The target was a DUF4288 domain-containing protein from Pseudomonadota.

Target sequence: MALVYVTDIEYQADIKVFAVNERYQADLCFFEVDRDYKANTEAKWFFEDKDYKATVKIYWVEHEYQADLKVFRVTQEHLAGWQKSHRLITRLGKYTY

Starting nanobody, its residues numbered sequentially along the chain: QVQLVESGGGLVQAGGTLKLSCAASGSIDFINRMAWYRQAPGKQRELVASIGIRGNKNYADSVKGRFTISKDNAENTLYLRMNSLKPEDTAVYYCKARGLSDNRLRTYWGQGTQVTVSS

Predicted complex (target, then binder):
Amino acid sequence: MALVYVTDIEYQADIKVFAVNERYQADLCFFEVDRDYKANTEAKWFFEDKDYKATVKIYWVEHEYQADLKVFRVTQEHLAGWQKSHRLITRLGKYTY
Amino acid sequence: QVQLVESGGGLVQAGGTLKLSCAASGSIDFINRMAWYRQAPGKQRELVASIGIRGNKNYADSVKGRFTISKDNAENTLYLRMNSLKPEDTAVYYCKARGLSDNRLRTYWGQGTQVTVSS
Repeated sequence: MALVYVTDIEYQADIKVFAVNERYQADLCFFEVDRDYKANTEAKWFFEDKDYKATVKIYWVEHEYQADLKVFRVTQEHLAGWQKSHRLITRLGKYTY
Repeated sequence: QVQLVESGGGLVQAGGTLKLSCAASGSIDFINRMAWYRQAPGKQRELVASIGIRGNKNYADSVKGRFTISKDNAENTLYLRMNSLKPEDTAVYYCKARGLSDNRLRTYWGQGTQVTVSS
């Protein structure tokens, strides 16, 4: 379950994230969901605005070299998923297996 | 491109009420957080209130109990209702939005609206 809190303070984040312009550049393609129970994979993100409810805290970085994870937002659920093997697989959520 | 346009500022007597509006227009993929900031002459811009995508609200200590932030998601409009205004609240008030636009992280600021509280 990926309940994502966006912090404005870099040291509070678990993961620094960079938004890429093209799908092929991404480590993970994510699909935004409007309900927490729909965030049933690491690639389906519910943006939580209470940090104590989040499964992961992220900080958006301005440059690719600063990021732990490169992401691309998709508008269709079936396009969401990990695009390649990555060290952060399983780190974005709880109960995602 | 997103544009933020503030309105509702003006001159008001101490103890008075104003309601500020911030209309968001343009192409935006999502807005994670919206906020009101203010800047008085000779001072740094400071956070007044913020509201998250799920409606979680935060306020600066100086305005708690007097100001209320809200948003209308259907109208893409952010509001600030300011009650019990004090001369110390005199400032230019700015709307801020942060989110993705064309899969790029963007921060948007409005042009500002002047609030003047006379004693």

All structures here were modelled, and whether an edit strengthened, weakened or preserved binding was likewise judged by computation, not by experiment.

### Mutant 1: positions 52, 54 and 104

Versus the baseline, the mutant with leucine in place of Gly52, glycine in place of Arg54 and isoleucine in place of Arg104 was predicted to bind better. All three edits were carried forward. In CDR2, Arg54 had packed against the target's Phe46 and Asp49 and hydrogen-bonded to the backbone of Phe47; Gly54 kept only slight contact there. Gly52 had made little contact, whereas Leu52 packed on the target's Val6, Thr7 and Asp8. In CDR3, Ile104 still packed on Asn21 but lost the hydrogen bond of Arg104. The whole pose shifted, bringing the binder's Phe30 against the target's Phe30 and Trp60. Leucine's nonpolar fit to Val6 may have helped, though the edits were not separated.

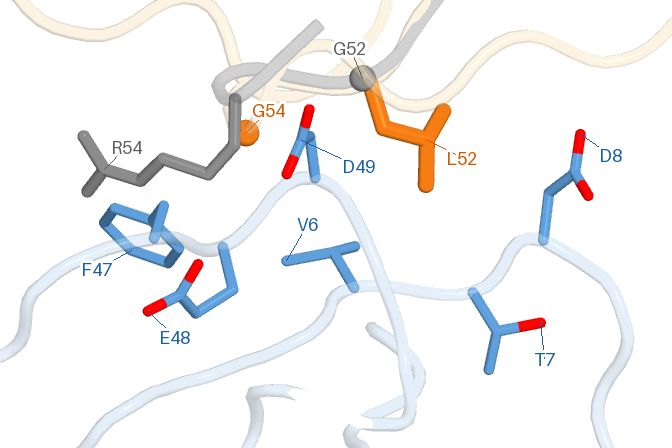
Leucine in place of Gly52 and glycine in place of Arg54, near the target's Val6, Asp8, Phe47 and Asp49, with the old side chains gray, the new ones orange and the target's residues blue. Dashes in these pictures mark polar contacts in a single prediction; some don't hold up in repeat predictions, and the text doesn't count them.

### Mutant 2: positions 98 and 103

For the mutant with methionine in place of Arg98 and leucine in place of Asn103, binding to the target probably deteriorated greatly. The baseline was kept. Both residues lie in CDR3. Arg98 had formed a salt bridge with the target's Glu62 and a hydrogen bond to the backbone of Trp60, while Asn103 had packed on Phe72. The model offered no dependable pose for the mutant, so its new contacts are unknown. The loss of a polar side chain at position 103 may have contributed, but the pair cannot be untangled.

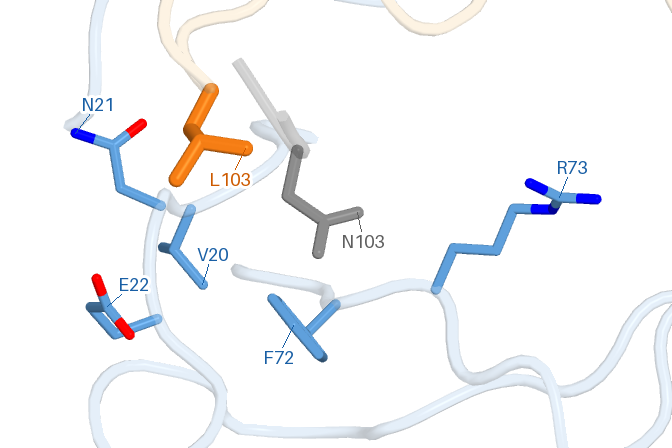
Leucine in place of Asn103, near the target's Phe72 and Arg73.

### Mutant 3: positions 33, 56 and 98

In this model, asparagine in place of Arg33, glutamine in place of Asn56 and lysine in place of Arg98 appeared to leave the binder far worse at binding the target. None of the edits was kept. Arg33, in CDR1, had paired with the target's Asp8. Asn56, in CDR2, had hydrogen-bonded to Tyr5 and to the backbone of Val6, and Arg98 had held Glu62. The new arrangement could not be placed reliably. Glutamine keeps the amide of asparagine but is longer, and that extra length may have suited the site at Tyr5 poorly.

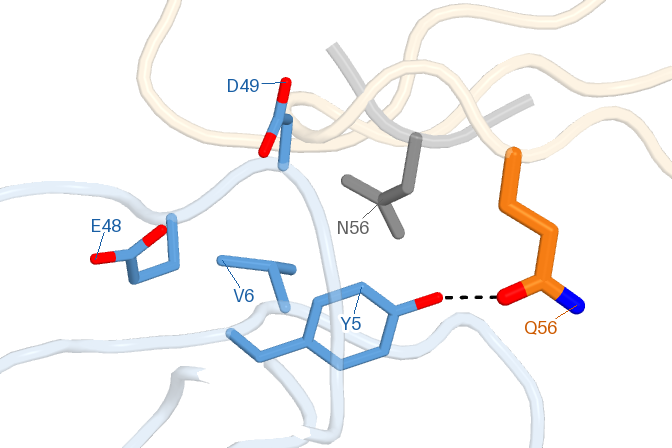
Glutamine in place of Asn56, near the target's Tyr5, Val6 and Asp49.

### Mutant 4: positions 33 and 50

Versus the baseline, the mutant with histidine in place of Arg33 and valine in place of Ser50 was predicted to bind far worse, and the baseline stood. Both original residues had engaged the target's Asp8, Arg33 through a salt bridge and Ser50, in CDR2, through a hydrogen bond. No trustworthy pose emerged for the mutant. Valine has no hydroxyl with which to replace serine's hydrogen bond to the acidic Asp8, a plausible part of the loss.

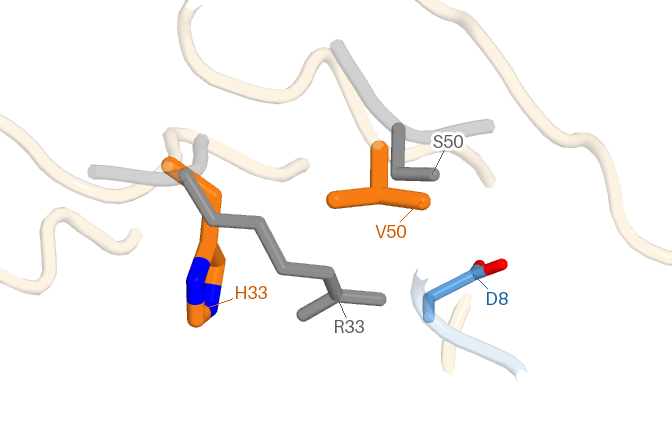
Histidine in place of Arg33 and valine in place of Ser50, near the target's Asp8.

### Mutant 5: positions 50 and 98

For the mutant with tyrosine in place of Ser50 and lysine in place of Arg98, binding to the target probably deteriorated greatly. The edits were dropped. Ser50 had hydrogen-bonded to the target's Asp8, and Arg98 had joined Glu62 and the backbone of Trp60. The mutant's contacts could not be modelled with confidence. Tyrosine does carry a hydroxyl, but its much larger ring may not have fitted where the small serine had been.

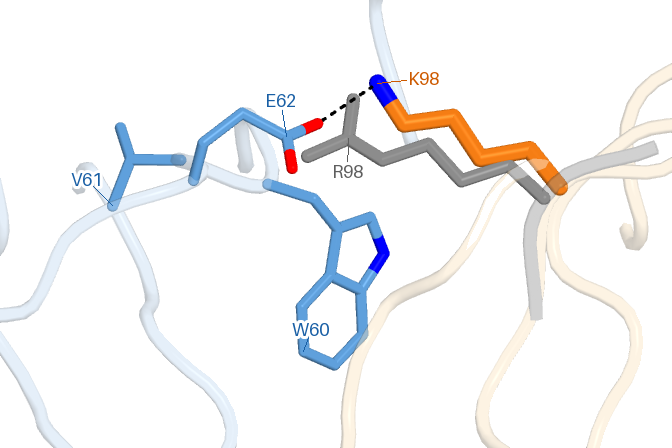
Lysine in place of Arg98, near the target's Trp60 and Glu62.

### Mutant 6: positions 53, 58 and 100

In this model, threonine in place of Ile53, threonine in place of Asn58 and phenylalanine in place of Leu100 appeared to leave the binder far worse at binding the target. The baseline was unchanged. In CDR2, Ile53 had packed on the target's Phe47 and Asn58 had only grazed Asp8; in CDR3, Leu100 had packed on Arg73. The mutant's interface remained unresolved. Threonine is smaller and more polar than isoleucine, so it may have been a weaker partner for Phe47, but any of the three edits could have been responsible.

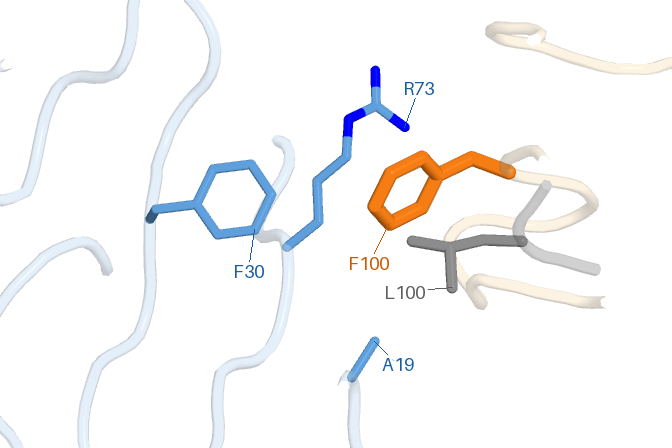
Phenylalanine in place of Leu100, near the target's Ala19, Phe30 and Arg73.

### Mutant 7: positions 32 and 33

Versus the baseline, the mutant with isoleucine in place of Asn32 and glutamine in place of Arg33 was predicted to bind far better. Both edits, in CDR1, entered the baseline. Asn32 had packed on the target's Trp60 and hydrogen-bonded to it; Ile32 kept the packing alone. Arg33 had formed a salt bridge with Asp8, which Gln33 replaced with a hydrogen bond. Nearby, Ile53 gained packing on Val6, and Asn103 gained a hydrogen bond to the backbone of Arg73. Nonpolar isoleucine is a natural neighbor for the aromatic Trp60, which may explain part of the gain.

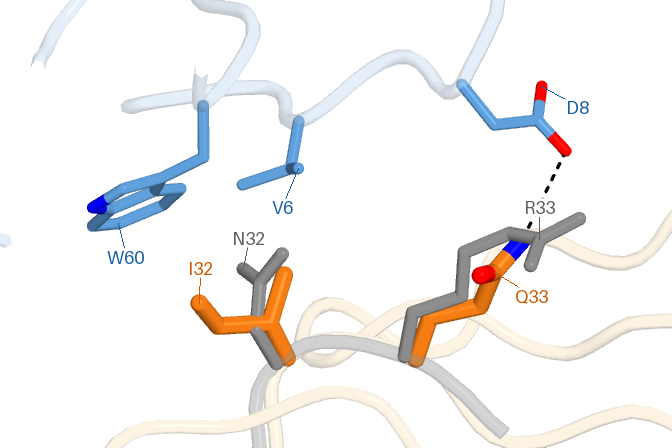
Isoleucine in place of Asn32 and glutamine in place of Arg33, near the target's Val6, Asp8 and Trp60.

### Mutant 8: positions 29, 32 and 54

For the mutant with tyrosine in place of Asp29, phenylalanine in place of Ile32 and tyrosine in place of Gly54, binding to the target probably deteriorated greatly. The baseline held. Asp29 had sat near the target's Arg73 with little contact, Ile32 had packed on Trp60, and Gly54 had lain lightly against Phe47, Glu48 and Asp49. The mutant gave no pose worth interpreting. A bulky ring at position 54 may have crowded a place where glycine has no side chain, though the other edits may have mattered too.

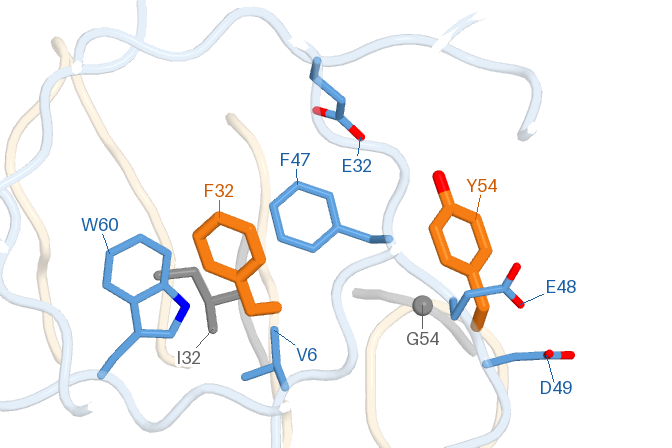
Tyrosine in place of Gly54 and phenylalanine in place of Ile32, near the target's Phe47, Asp49 and Trp60.

### Mutant 9: positions 30 and 99

In this model, tyrosine in place of Phe30 and leucine in place of Gly99 appeared to leave the binder better at binding the target. Both edits were carried forward. In CDR1, Phe30 had packed on the target's Phe30, Glu32, Phe47, Trp60 and Arg73. Tyr30 packed only on Glu32 and Arg73 but added a hydrogen bond to Glu32. Elsewhere, Asp29 gained a salt bridge with Arg73, and Thr107 a hydrogen bond to Glu62, while Gln33 lost its bond to Asp8. In CDR3, neither Gly99 nor Leu99 touched the target steadily. Tyrosine's polar hydroxyl may have contributed, but an effect of Leu99 could not be excluded.

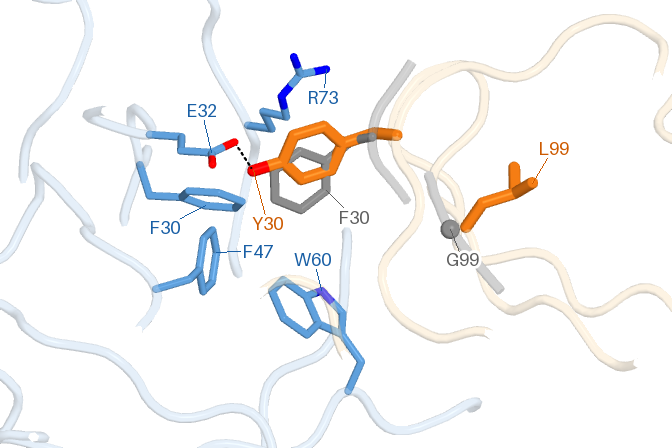
Tyrosine in place of Phe30 and leucine in place of Gly99, near the target's Phe30, Glu32 and Arg73.

### Mutant 10: positions 30 and 98

Versus the baseline, the mutant with phenylalanine in place of Tyr30 and leucine in place of Arg98 was predicted to bind about equally well. The baseline was retained. Phe30 recovered its broad packing, including the target's Phe47 and Trp60, but gave up the hydrogen bond to Glu32. Leu98 made no steady contact, so the salt bridge with Glu62 disappeared. Gln33 regained its hydrogen bond to Asp8, while Asn58 and Thr107 lost contacts. The wider nonpolar packing may have offset the lost polar contacts; equally, each edit may have mattered little.

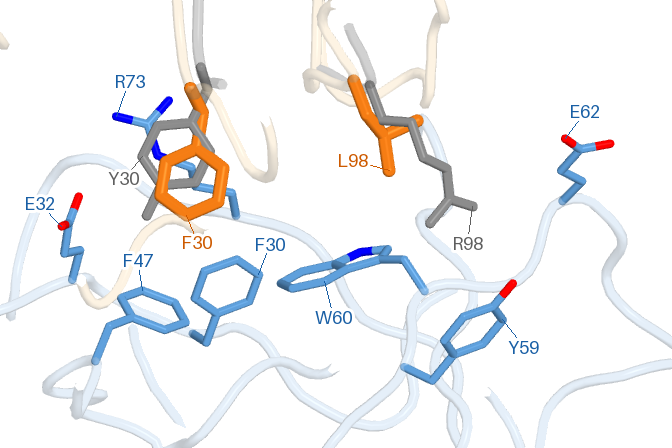
Phenylalanine in place of Tyr30 and leucine in place of Arg98, near the target's Glu32, Trp60, Glu62 and Arg73.

### Mutant 11: positions 30, 52 and 58

For the mutant with lysine in place of Tyr30, phenylalanine in place of Leu52 and serine in place of Asn58, binding to the target probably deteriorated greatly. The baseline was left as it was. Lys30 formed a salt bridge with the target's Glu32 but also lay close to Arg73, and Asp29 lost its salt bridge with that arginine. Phe52 still packed on Val6 and Asp8, and added Thr7. Ser58 lost the contacts Asn58 had made with Asp8. Repulsion between the positive Lys30 and Arg73 is one likely cost, not shown to be the only one.

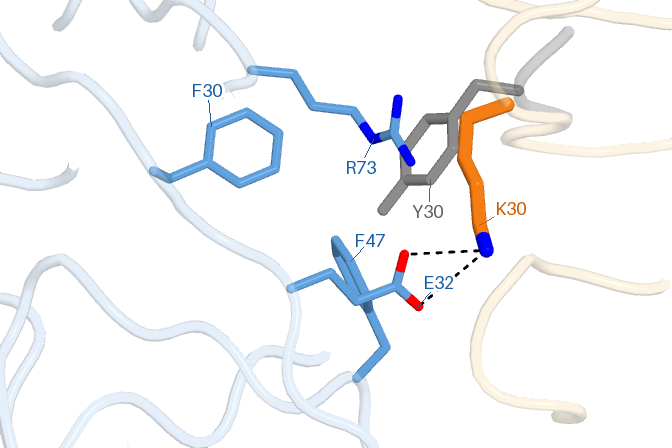
Lysine in place of Tyr30, near the target's Glu32 and Arg73.

### Mutant 12: positions 56 and 107

In this model, phenylalanine in place of Asn56 and glutamate in place of Thr107 appeared to leave the binder far worse at binding the target. Neither edit was adopted. Asn56 had hydrogen-bonded to the target's Tyr5 and to the backbone of Val6; Thr107, in CDR3, had hydrogen-bonded to Glu62. The replacements could not be located confidently. Glu107 would have brought a second negative charge towards Glu62, which probably disfavored it.

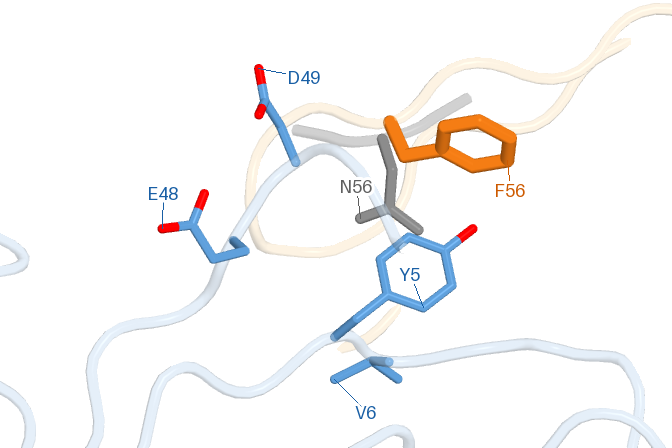
Phenylalanine in place of Asn56, near the target's Tyr5, Val6 and Asp49.

### Mutant 13: positions 52 and 54

Versus the baseline, the mutant with glutamine in place of Leu52 and leucine in place of Gly54 was predicted to bind far worse. The baseline persisted. Leu52 had packed on the target's Val6 and Asp8, while Gly54 had made only light contact with Phe47, Glu48 and Asp49. The model left the altered loop uncertain. Polar glutamine is a poorer match than leucine for Val6, which may account for some of the loss.

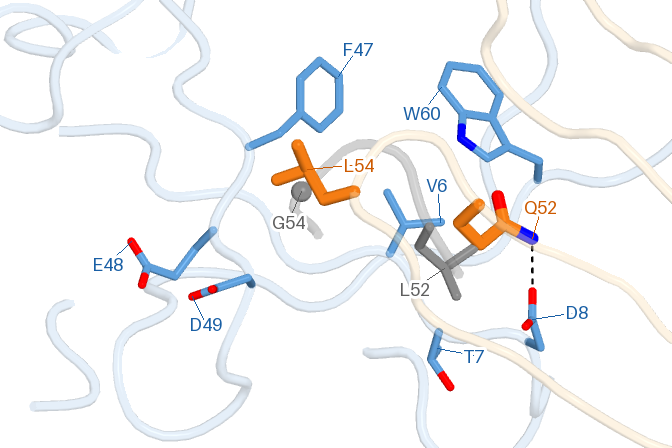
Leucine in place of Gly54 and glutamine in place of Leu52, near the target's Val6, Phe47 and Asp49.

### Mutant 14: positions 30 and 103

For the mutant with isoleucine in place of Tyr30 and tryptophan in place of Asn103, binding to the target probably deteriorated greatly. Both edits were discarded. Ile30 packed on the target's Arg73 but lost the contacts with Glu32. Asn103 had packed on Phe72 and Arg73 and hydrogen-bonded to the backbone of Arg73; Trp103 packed on Asn21 and Arg73 instead. Asp29 lost its salt bridge with Arg73, outweighing, it seems, new contacts from Gln33 to Asp8 and Leu100 to Ala19. The much larger tryptophan may have disturbed the neighboring contacts.

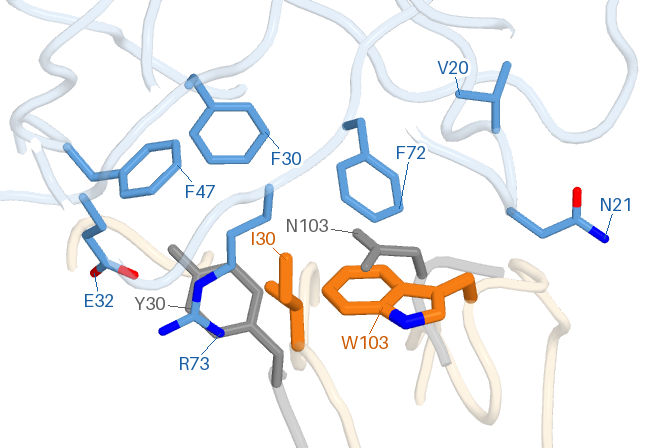
Tryptophan in place of Asn103 and isoleucine in place of Tyr30, near the target's Asn21, Glu32, Phe72 and Arg73.

### Mutant 15: positions 32 and 54

In this model, leucine in place of Ile32 and arginine in place of Gly54 appeared to leave the binder far worse at binding the target. The baseline remained. Ile32 had packed on the target's Trp60, and Gly54 had rested near Phe47, Glu48 and Asp49. The mutant's own pose was unreliable. Leucine is as nonpolar as isoleucine, so the long side chain of Arg54 may have been the larger disturbance, despite the acidic residues nearby.

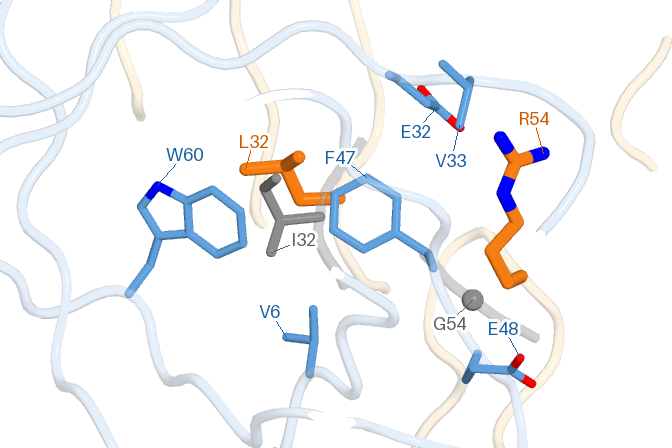
Arginine in place of Gly54 and leucine in place of Ile32, laid onto the earlier design's pose, near the target's Phe47, Glu48 and Trp60.

### Mutant 16: positions 56 and 103

Versus the baseline, the mutant with leucine in place of Asn56 and alanine in place of Asn103 was predicted to bind far worse, so the baseline was kept. Asn56 had hydrogen-bonded to the target's Tyr5 and the backbone of Val6, and Asn103 to the backbone of Arg73. How the mutant sat on the target was unclear. Neither leucine nor alanine has a side chain able to hydrogen-bond, which may explain the result, without showing which loss counted more.

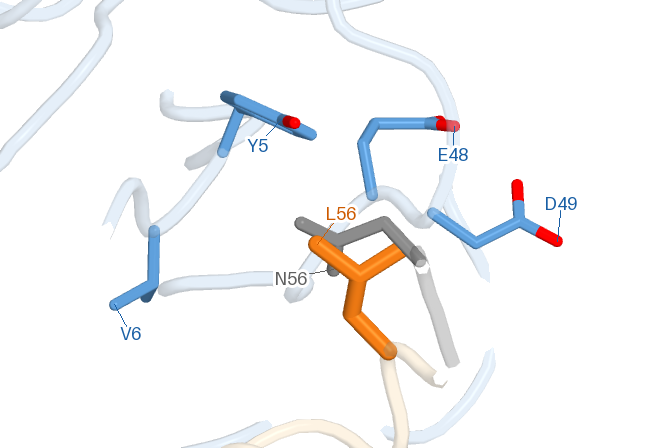
Leucine in place of Asn56, near the target's Tyr5, Val6 and Asp49.

### Mutant 17: positions 54 and 104

For the mutant with arginine in place of Gly54 and valine in place of Ile104, binding to the target probably deteriorated greatly. The edits were not kept. Gly54 had made slight contact with the target's Phe47, Glu48 and Asp49, and Ile104 had packed on Asn21. No firm pose was obtained. Valine is only slightly smaller than isoleucine, so the bulk of Arg54 may again have been the greater burden.

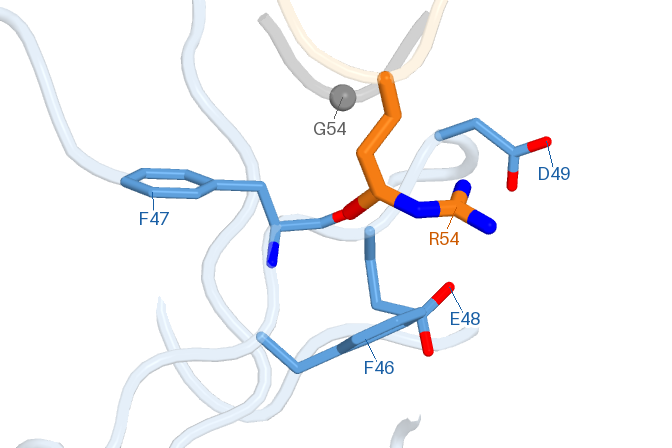
Arginine in place of Gly54, near the target's Phe46, Phe47, Glu48 and Asp49.

### The final design and what the target favored

The best design overall was mutant 9, predicted to bind far better than the starting nanobody.

Final sequence: QVQLVESGGGLVQAGGTLKLSCAASGSIDYIIQMAWYRQAPGKQRELVASILIGGNKNYADSVKGRFTISKDNAENTLYLRMNSLKPEDTAVYYCKARLLSDNILRTYWGQGTQVTVSS

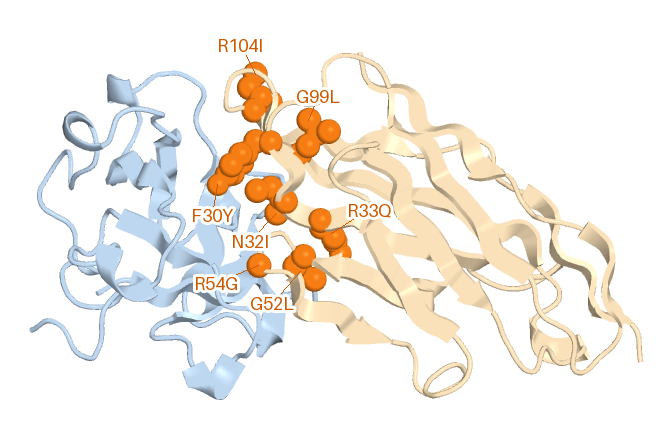
The whole final complex, with the target pale blue, the binder pale orange and the side chains that differ from the start shown as orange spheres.

The predictions favored a binder that matched a mixed surface. Towards the target's Val6, Phe47 and Trp60, they favored nonpolar side chains: Leu52, Ile53, Ile32 and Leu105. Leucine and phenylalanine did not succeed at position 32, but each was tested alongside a bulky edit at position 54.

Around Tyr5, Val6 and Asp8, small polar residues appeared to suit best: Asn56, Ser50 and Asn58. Every replacement of Asn56 or Asn103 accompanied a large predicted loss, so both asparagines are best kept, although neither was tested alone. Position 33 did not need a positive charge, since glutamine served in a far better design.

Near Arg73, the predictions favored Asp29 and an aromatic residue at position 30, where tyrosine and phenylalanine came out about level; lysine there risks repulsion. Arg98 paired with Glu62, yet leucine at 98 was tolerated alongside Phe30, so that salt bridge may not be essential. A negative charge at position 107, facing Glu62, is best avoided. So is any large side chain at position 54: once the pose had shifted, tyrosine, leucine and arginine there all coincided with much weaker predicted binding, always with other edits present.